# Minibinder swaps against a phage RmlC

The target was RmlC, a dTDP-4-dehydrorhamnose 3,5-epimerase from an uncultured Caudovirales phage.

Target sequence, possibly a single domain: MEKPYQLLQPVFKDHRGSFTPIKLSDKWVQSNISINDDIFVFRGLHYQEGPMAQTKLLSVIQGKIIDFVINLDKESDDFGKMETFVLTSGESVYVPKEYAHGFLTLQSGTIVNYLVDNEYSKEHEGCIQWDTVEEVKEIITKYMRGFNFKVKISDKDTEGITLEEYKNK

Starting 68-residue minibinder: DDDDEDEEIVEAIKKIFKKILEELLKQGDLDGIMEVYEAFVKKYKDFSPDLIKALAEYYSDVLLKYDQ

The predicted pose of the binder on its target:
Amino acid sequence: MEKPYQLLQPVFKDHRGSFTPIKLSDKWVQSNISINDDIFVFRGLHYQEGPMAQTKLLSVIQGKIIDFVINLDKESDDFGKMETFVLTSGESVYVPKEYAHGFLTLQSGTIVNYLVDNEYSKEHEGCIQWDTVEEVKEIITKYMRGFNFKVKISDKDTEGITLEEYKNK
Amino acid sequence: DDDDEDEEIVEAIKKIFKKILEELLKQGDLDGIMEVYEAFVKKYKDFSPDLIKALAEYYSDVLLKYDQ
Repeated sequence: MEKPYQLLQPVFKDHRGSFTPIKLSDKWVQSNISINDDIFVFRGLHYQEGPMAQTKLLSVIQGKIIDFVINLDKESDDFGKMETFVLTSGESVYVPKEYAHGFLTLQSGTIVNYLVDNEYSKEHEGCIQWDTVEEVKEIITKYMRGFNFKVKISDKDTEGITLEEYKNK
Repeated sequence: DDDDEDEEIVEAIKKIFKKILEELLKQGDLDGIMEVYEAFVKKYKDFSPDLIKALAEYYSDVLLKYDQ
């Protein structure tokens, strides 16, 4: 089973800005762009399961995020294990299909692009409820102090299930 | 005029906030960092949305440094 990892790619800077080449395989079938106007926007913790499970290559086009990945492989001793990646402009993380994924923006105007190897499937989508995963809850609440969580997190992302519920289904 | 004075006040608030958080970071005082941030956001939440965003961005940078 593959593990999540941050890509090692060059960032070429000059007086106009930066250029970051990212080498791609031909497995990617869909590109998604997330534009986040405000700081402390949270999205996740999303997954698709079964034949429509999605590997993701997420790149920060501009801004800064904390990226969250949680192992959902029921057969693994590492089930439910959480990792984070702090990503800024031009940086990318590879997220294997067995992981739930989310991110918190740390700058206003953060733009994220992510490539997936399967199309969106409503029948296979799900969400792990962020505040039922203690480590995720601790990080989110630490950063979002003084902010209204309802404004920065969609209603859909507050209607997920627990890791225990996921494991027992 | 009044717009120029508001900008000077905003910059003064930012400078004070940064100085306090830098000192708390040197002391390793995470609870202090979080309490000061929350107090500034609460106090100035209706003053300027751009100020609140700037405070939050600096706060997040301090938290990342603390975790290193």

The site on the target comprised a helical stretch from Lys142 to Phe147, strand residues Phe40 and Lys64, and loops around Ile39, Ser108 and Asn148. The binder faced it with helices 2 and 3.

Every structure and binding verdict here came from computation, not experiment. Each trial was compared with the template, the best design up to that point. Residues below belong to the binder unless assigned to the target.

## 1. M34Y and E57D

Met34 on helix 2 lay against target Lys142 and Arg145. Glu57 on helix 3 touched target Ile39 and Gln107 and hydrogen-bonded to target Ser108. The pair was predicted to weaken binding and was dropped. The complex could not be modelled reliably, so contacts offered no explanation.

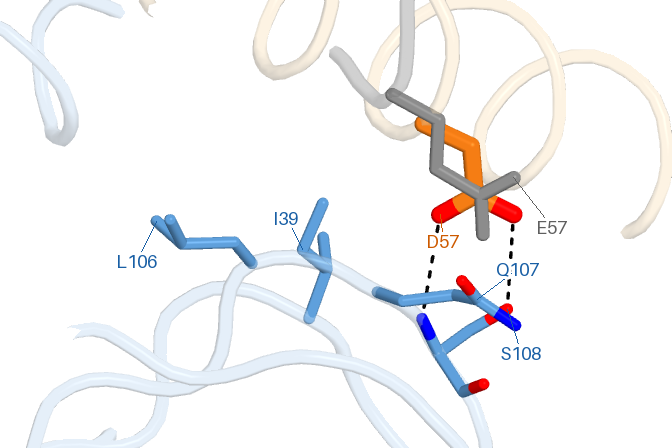
E57D near target Ile39, Gln107 and Ser108, with the old side chain gray, the new one orange and target residues blue. In every panel, a dashed line is a polar contact in that particular model; the discussion ignores those that don't recur across predictions.

## 2. M34Y and K53N

These swaps replaced Met34, beside target Lys142 and Arg145, and helix 3's Lys53, salt-bridged to target Asp38. The design was superior by the score and became the template. Tyr34 kept methionine's partners, while Asn53 lost the bridge and only grazed target Ile39 and Ser108. A ring can rest well on long basic side chains, but neither swap was isolated.

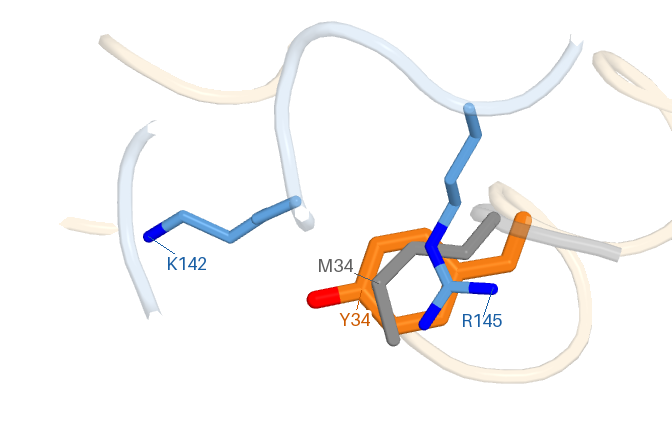
M34Y beside target Lys142 and Arg145.

## 3. Y34R and E57Q

Tyr34 rested on target Lys142 and Arg145, and Glu57 hydrogen-bonded to target Ser108. The change was computed to be strongly unfavorable, and the template stayed. No dependable arrangement emerged, so repulsion between Arg34 and its basic neighbors was only a conjecture.

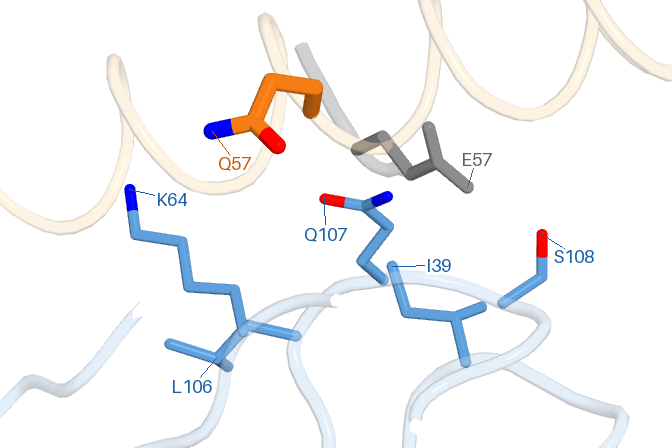
E57Q near target Gln107 and Ser108.

## 4. Y37T, P49K, A56G and S60V

Tyr37 on helix 2 leaned on target Arg145. On helix 3, Pro49 had no steady partner, Ala56 met target Ile39, Phe40 and Phe147, and Ser60 met target Leu106 and Tyr143. Together the swaps were predicted to strengthen binding, and all were carried forward.

Thr37 and the unchanged Val41 reached target Phe147, Lys49 formed a salt bridge with target Asp38, and Val60 added target Phe40 to serine's partners. Gly56 made only light contact, while Asn53 gained hydrogen bonds to target Asp38 and the Ile39 backbone. Charge pairing, better nonpolar packing and reduced bulk could each have contributed.

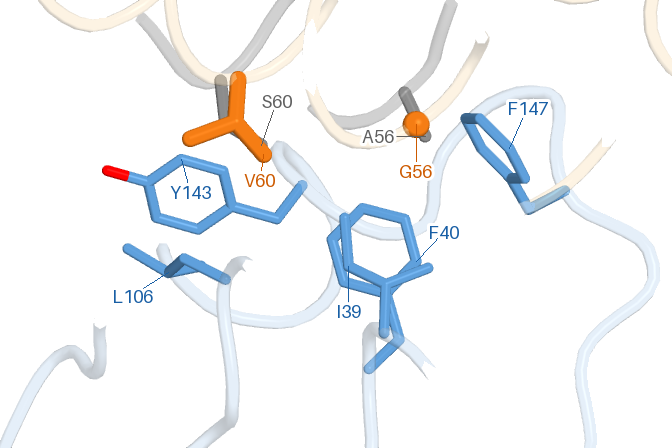
S60V and A56G near target Ile39, Phe40, Leu106, Tyr143 and Phe147.

## 5. E38Q, E57Q, D61R and L63I

Glu38 on helix 2 paired with target Arg145. On helix 3, Glu57 bonded to target Ser108, Asp61 paired with target Lys64, and Leu63 touched target Tyr143. The result was far inferior by the score and was discarded.

Gln38 bonded to the target backbone and Ile63 added target Lys142, but both salt bridges and the bonds to target Ser108 vanished. Arg61 found no partner. Stripping acids from a face opposite basic residues probably hurt.

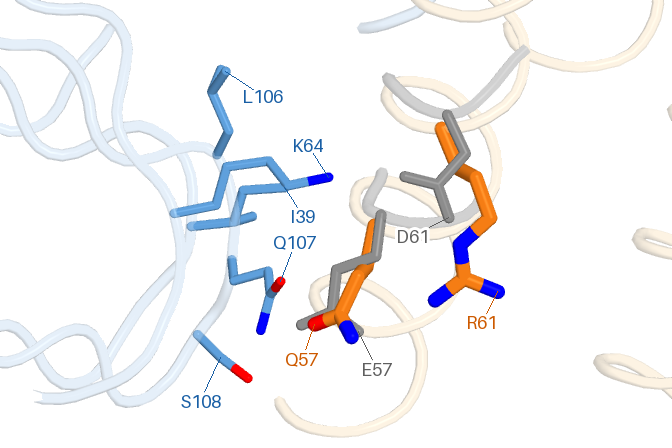
E57Q and D61R near target Lys64, Gln107 and Ser108.

## 6. E22D and E57D

Glu22 on helix 1 had no lasting target contact, whereas Glu57 touched target Ile39 and Gln107 and bonded to target Ser108. Shortening both was computed to be favorable, giving a new template.

Asp22 stayed clear of the target. Asp57 left target Ile39 but kept its hydrogen bonds and nestled against target Ser108. Tyr59 reached target Phe40, Thr37 met target Gly146, and Glu38 traded its salt bridge for a backbone bond to that glycine. The shorter acid may have let the helices reseat, though E57D had also been part of trial 1's loss, so context evidently mattered.

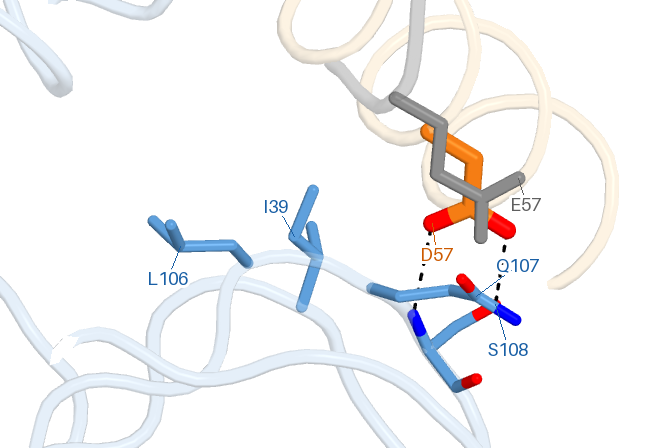
E57D near target Ile39, Gln107 and Ser108.

## 7. D6K and K26A

Neither Asp6 nor Lys26, both on helix 1, touched the target consistently. The swaps were about neutral by the score and were not kept. The replacements also made no steady contact, which likely explained the indifference.

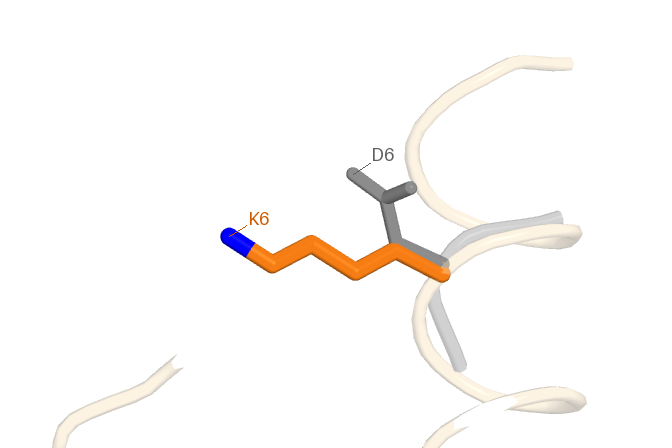
D6K, with no target residue close enough to draw.

## 8. Y34F, I52Q, Y59S and L63F

Tyr34 touched target Arg145, Ile52 on helix 3 touched target Phe147, and Leu63 touched target Tyr143. Tyr59 lay against target Phe40, Gly146 and Phe147 and hydrogen-bonded to the backbone of target Tyr143 and Gly146. This set was predicted to weaken binding greatly and was dropped.

Both phenylalanines maintained contact, but Gln52 and Ser59 disengaged, and Asp67 lost its salt bridge to target Lys142. Uncovering the target's aromatic patch was a likely cost.

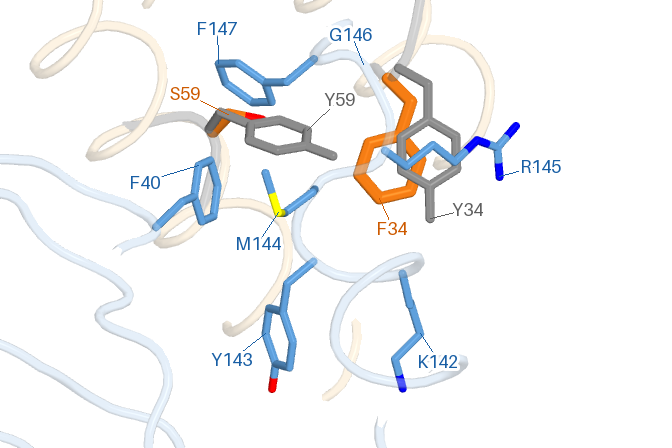
Y59S and Y34F near target Phe40, Tyr143, Arg145, Gly146 and Phe147.

## 9. Y34M and T37H

Tyr34 rested on target Arg145, and Thr37 on target Gly146 and Phe147. The pair proved inferior by the score, leaving the template in place. Met34 touched target Lys142 and Arg145, while His37 retained only target Phe147. Glu38 regained its salt bridge but lost its backbone bond, suggesting that a bulkier residue 37 disturbed the fit around target Gly146.

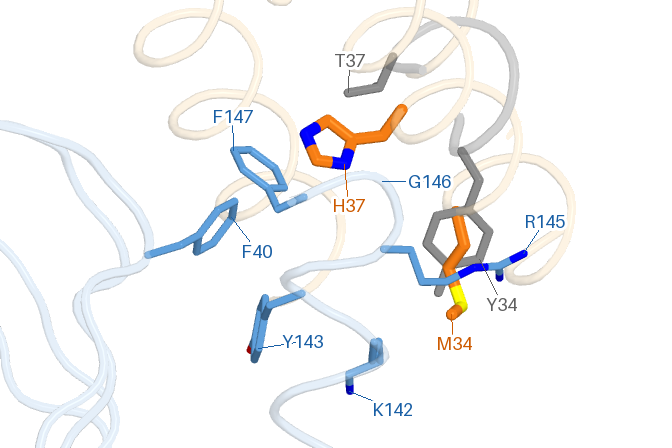
T37H and Y34M near target Lys142, Arg145, Gly146 and Phe147.

## 10. D57N and V60I

Asp57 bonded to target Ser108, and Val60 sat on target Phe40 and Leu106. Predicted binding hardly changed, and the template was retained. Asn57 preserved the hydrogen bonds, and Ile60 added target Tyr143. Position 57 apparently did not require a charge, and position 60 had room for another carbon.

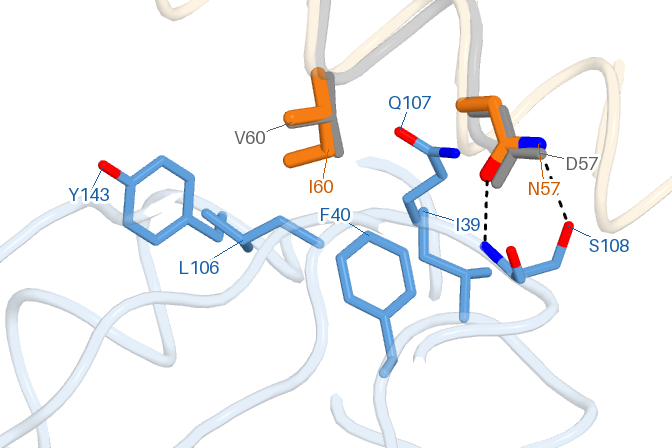
D57N and V60I near target Phe40, Leu106, Ser108 and Tyr143.

## 11. E11A and K42E

Glu11 on helix 1 and Lys42 on helix 2 both lacked steady target partners. The swaps were computed to be roughly neutral and were not adopted. Ala11 remained out of contact and Glu42 merely brushed target Asn148, probably too little to matter.

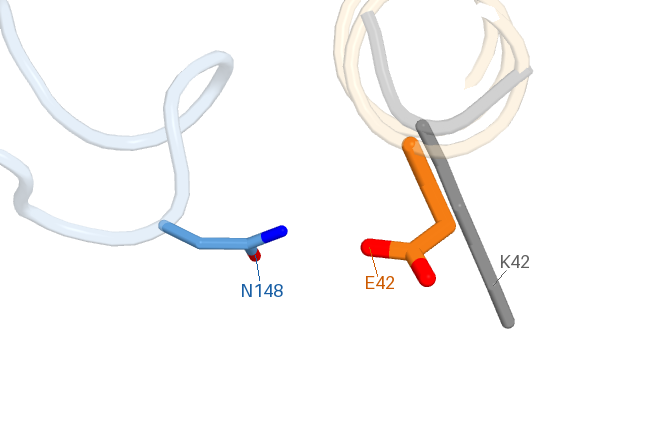
K42E beside target Asn148.

## 12. K49P, D57E, V60S and L63I

Lys49 paired with target Asp38, Asp57 bonded to target Ser108, Val60 covered target Phe40 and Leu106, and Leu63 met target Tyr143. The combination was computed to be unfavorable and was set aside.

Glu57 kept its bonds and Ile63 added target Lys142. Ser60 bonded to the backbone of target Leu106 but left target Phe40, as did Tyr59. Neither Pro49 nor Asn53 held target Asp38. These losses plausibly outweighed the gains.

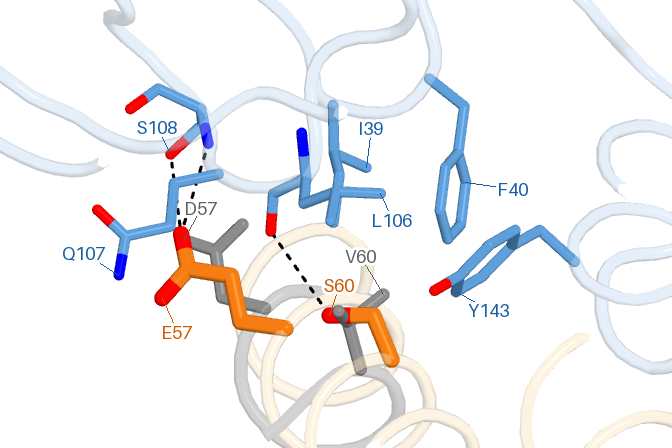
D57E and V60S near target Phe40, Leu106, Gln107 and Ser108.

## 13. L55M, G56F, L64I and D67R

On helix 3, Leu55 and Gly56 skimmed target Phe147, with Gly56 also near target Ile39. Leu64 touched target Lys64 and Tyr143, and Asp67 paired with target Lys142. By the score the variant was much inferior, so it was discarded.

Phe56 reached target Ile39, Phe40, Phe147 and Phe149, but Met55 and Arg67 had no partners and Ile64 made scant contact. Thr37, Glu38 and Val41 lost contacts too. The new ring may have wedged helix 2 away, compounding the lost salt bridge.

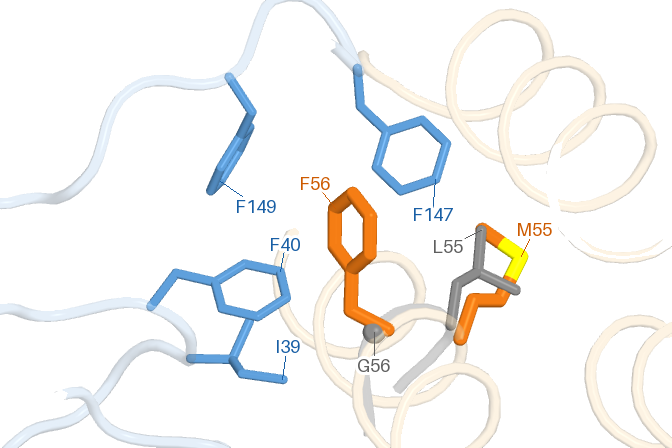
G56F and L55M near target Ile39, Phe40, Phe147 and Phe149.

## 14. E38Y, I52V, L55V and G56D

Glu38 shared a backbone bond with target Gly146. Ile52 lay on target Phe147, which Leu55 and Gly56 only grazed. A large weakening of binding was predicted, and the template stood.

Tyr38 moved to target Phe147 and Asn148 without the backbone bond, neither valine reached the target, and Asp56 pressed on target Ile39. An acid in such nonpolar surroundings was probably costly.

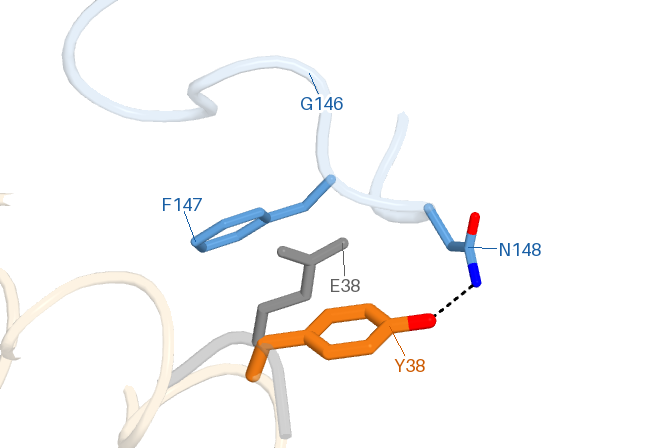
E38Y near target Gly146, Phe147 and Asn148.

## 15. Y34M and T37Y

Tyr34 touched target Arg145, while Thr37 sat against target Gly146 and Phe147. Restoring the starting residues was computed to be highly unfavorable, and neither was kept. Both leaned on target Arg145, and Glu38 and Tyr59 each lost hydrogen bonding to the target backbone. Since trial 9 shared Y34M and lost less, tyrosine seemed a poorer fit than histidine at 37.

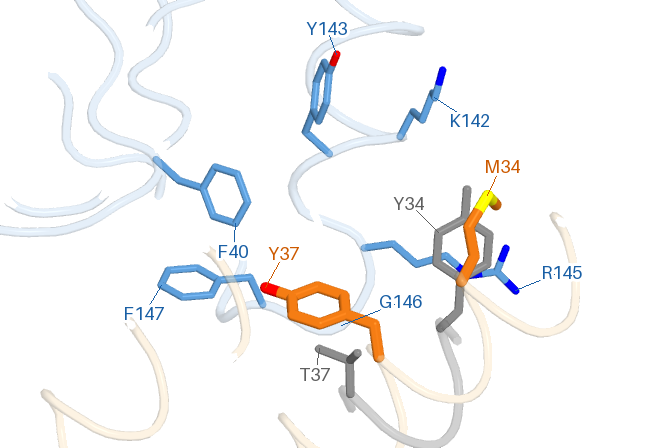
T37Y and Y34M near target Arg145, Gly146 and Phe147.

## 16. L63F and L64M

Both leucines touched target Tyr143, and Leu64 also met target Lys64. The swaps were predicted to weaken binding and were dropped. Phe63 added target Lys142, but Met64 made only glancing contacts, and Tyr59 lost target Phe40 and Gly146. The altered bulk may have unseated that tyrosine.

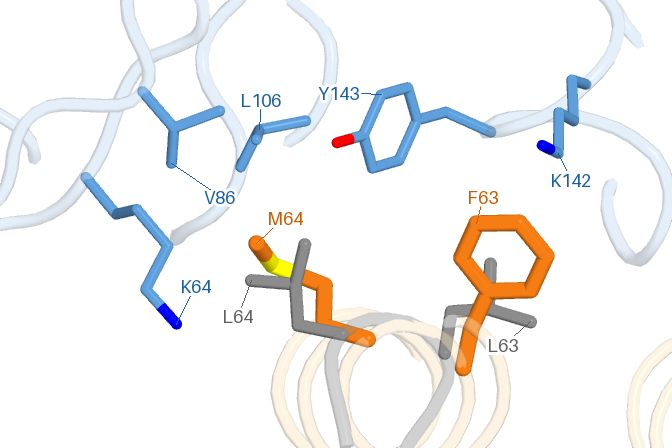
L64M and L63F near target Lys64, Leu106, Lys142 and Tyr143.

## 17. E38D, K49V, L55F and D57P

Glu38 bonded to target Gly146, Lys49 paired with target Asp38, Leu55 brushed target Phe147, and Asp57 bonded to target Ser108. The design was markedly inferior by the score and went no further.

The new residues 38, 49 and 55 made only faint contact, and Pro57 touched target Ile39 and Gln107 without hydrogen bonding. Extra packing by Ile52 apparently could not offset the lost polar links, and proline may have strained helix 3.

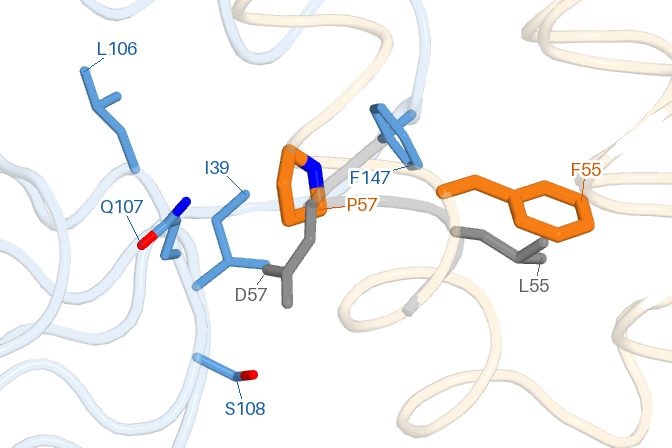
D57P and L55F near target Ile39, Gln107, Ser108 and Phe147.

## 18. D57E and D67R

Asp57 hydrogen-bonded to target Ser108, and Asp67 formed a salt bridge with target Lys142. These swaps were predicted to weaken binding sharply, so the template remained. Glu57 kept the hydrogen bonds, but Arg67 placed a positive charge beside target Lys142, and Tyr59 lost some packing. Repulsion was a likely contributor, although D67R was never tested alone.

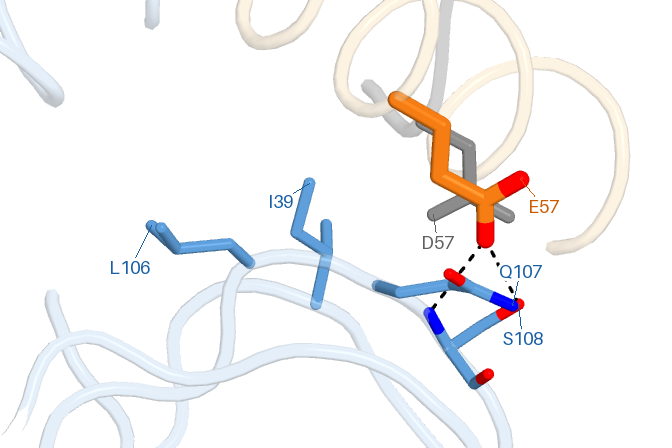
D57E near target Gln107 and Ser108.

## 19. Y59F and L63H

Tyr59 lay against target Phe40, Gly146 and Phe147 and bonded to the target backbone, while Leu63 touched target Tyr143. The pair was computed to be very unfavorable and was not adopted. Phe59, lacking the hydroxyl, lost the hydrogen bonds and kept only target Phe147. His63 left target Tyr143 for Lys142. Either loss could have loosened the hold on the target helix.

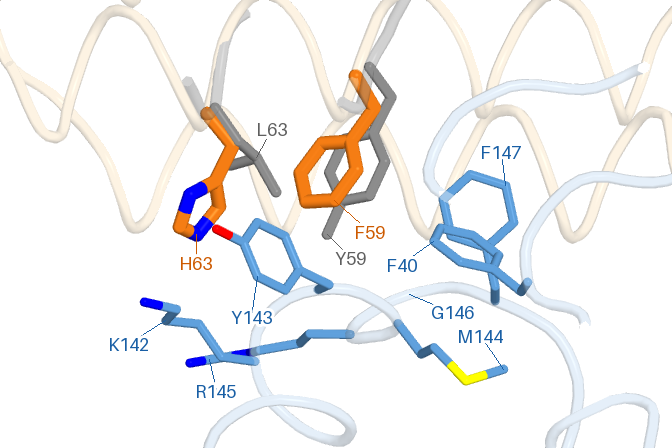
Y59F and L63H near target Phe40, Lys142, Tyr143, Gly146 and Phe147.

## The best design

The best design came from trial 6 and carried E22D, M34Y, Y37T, P49K, K53N, A56G, E57D and S60V. It was far superior to the start by the score, with a confidently predicted interface.

Final sequence: DDDDEDEEIVEAIKKIFKKILDELLKQGDLDGIYEVTEAFVKKYKDFSKDLINALGDYYVDVLLKYDQ

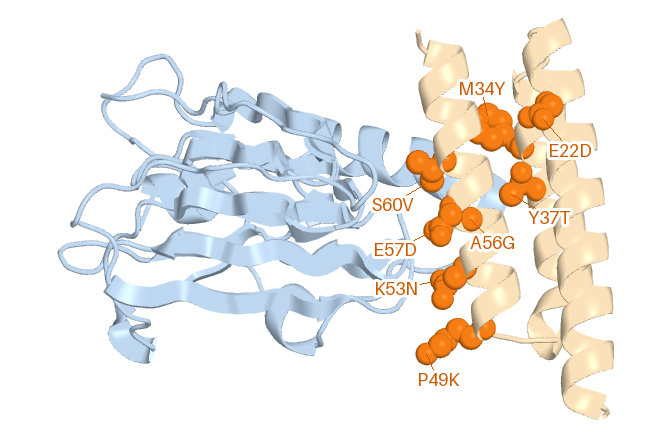
The final complex, with the target pale blue, the binder pale orange and side chains differing from the start as orange spheres.

## What the predictions favored

Swaps always came in groups, so these preferences are inferences. At the center, the predictions favored nonpolar cover for target Phe40, Leu106, Tyr143 and Phe147, supplied by Val41, Ile52, valine or isoleucine at 60, Leu63 and Leu64. Tyr59 combined that packing with hydrogen bonds to the target backbone. Small residues suited 37 and 56, while Tyr34 rested on target Arg145 and the Glu38 backbone bonded to target Gly146.

Around the edge, they favored Lys49 and Asn53 at target Asp38, a short hydrogen-bonding aspartate or asparagine at 57 for target Ser108, and acids at 61 and 67 opposite target Lys64 and Lys142. The tested helix 1 positions that were swapped without interface changes seemed tolerant. The predictions argued against arginine facing the target's basic residues, rings at 37, bulk or charge at 56, proline at 57, and losing the ring or hydroxyl of Tyr59.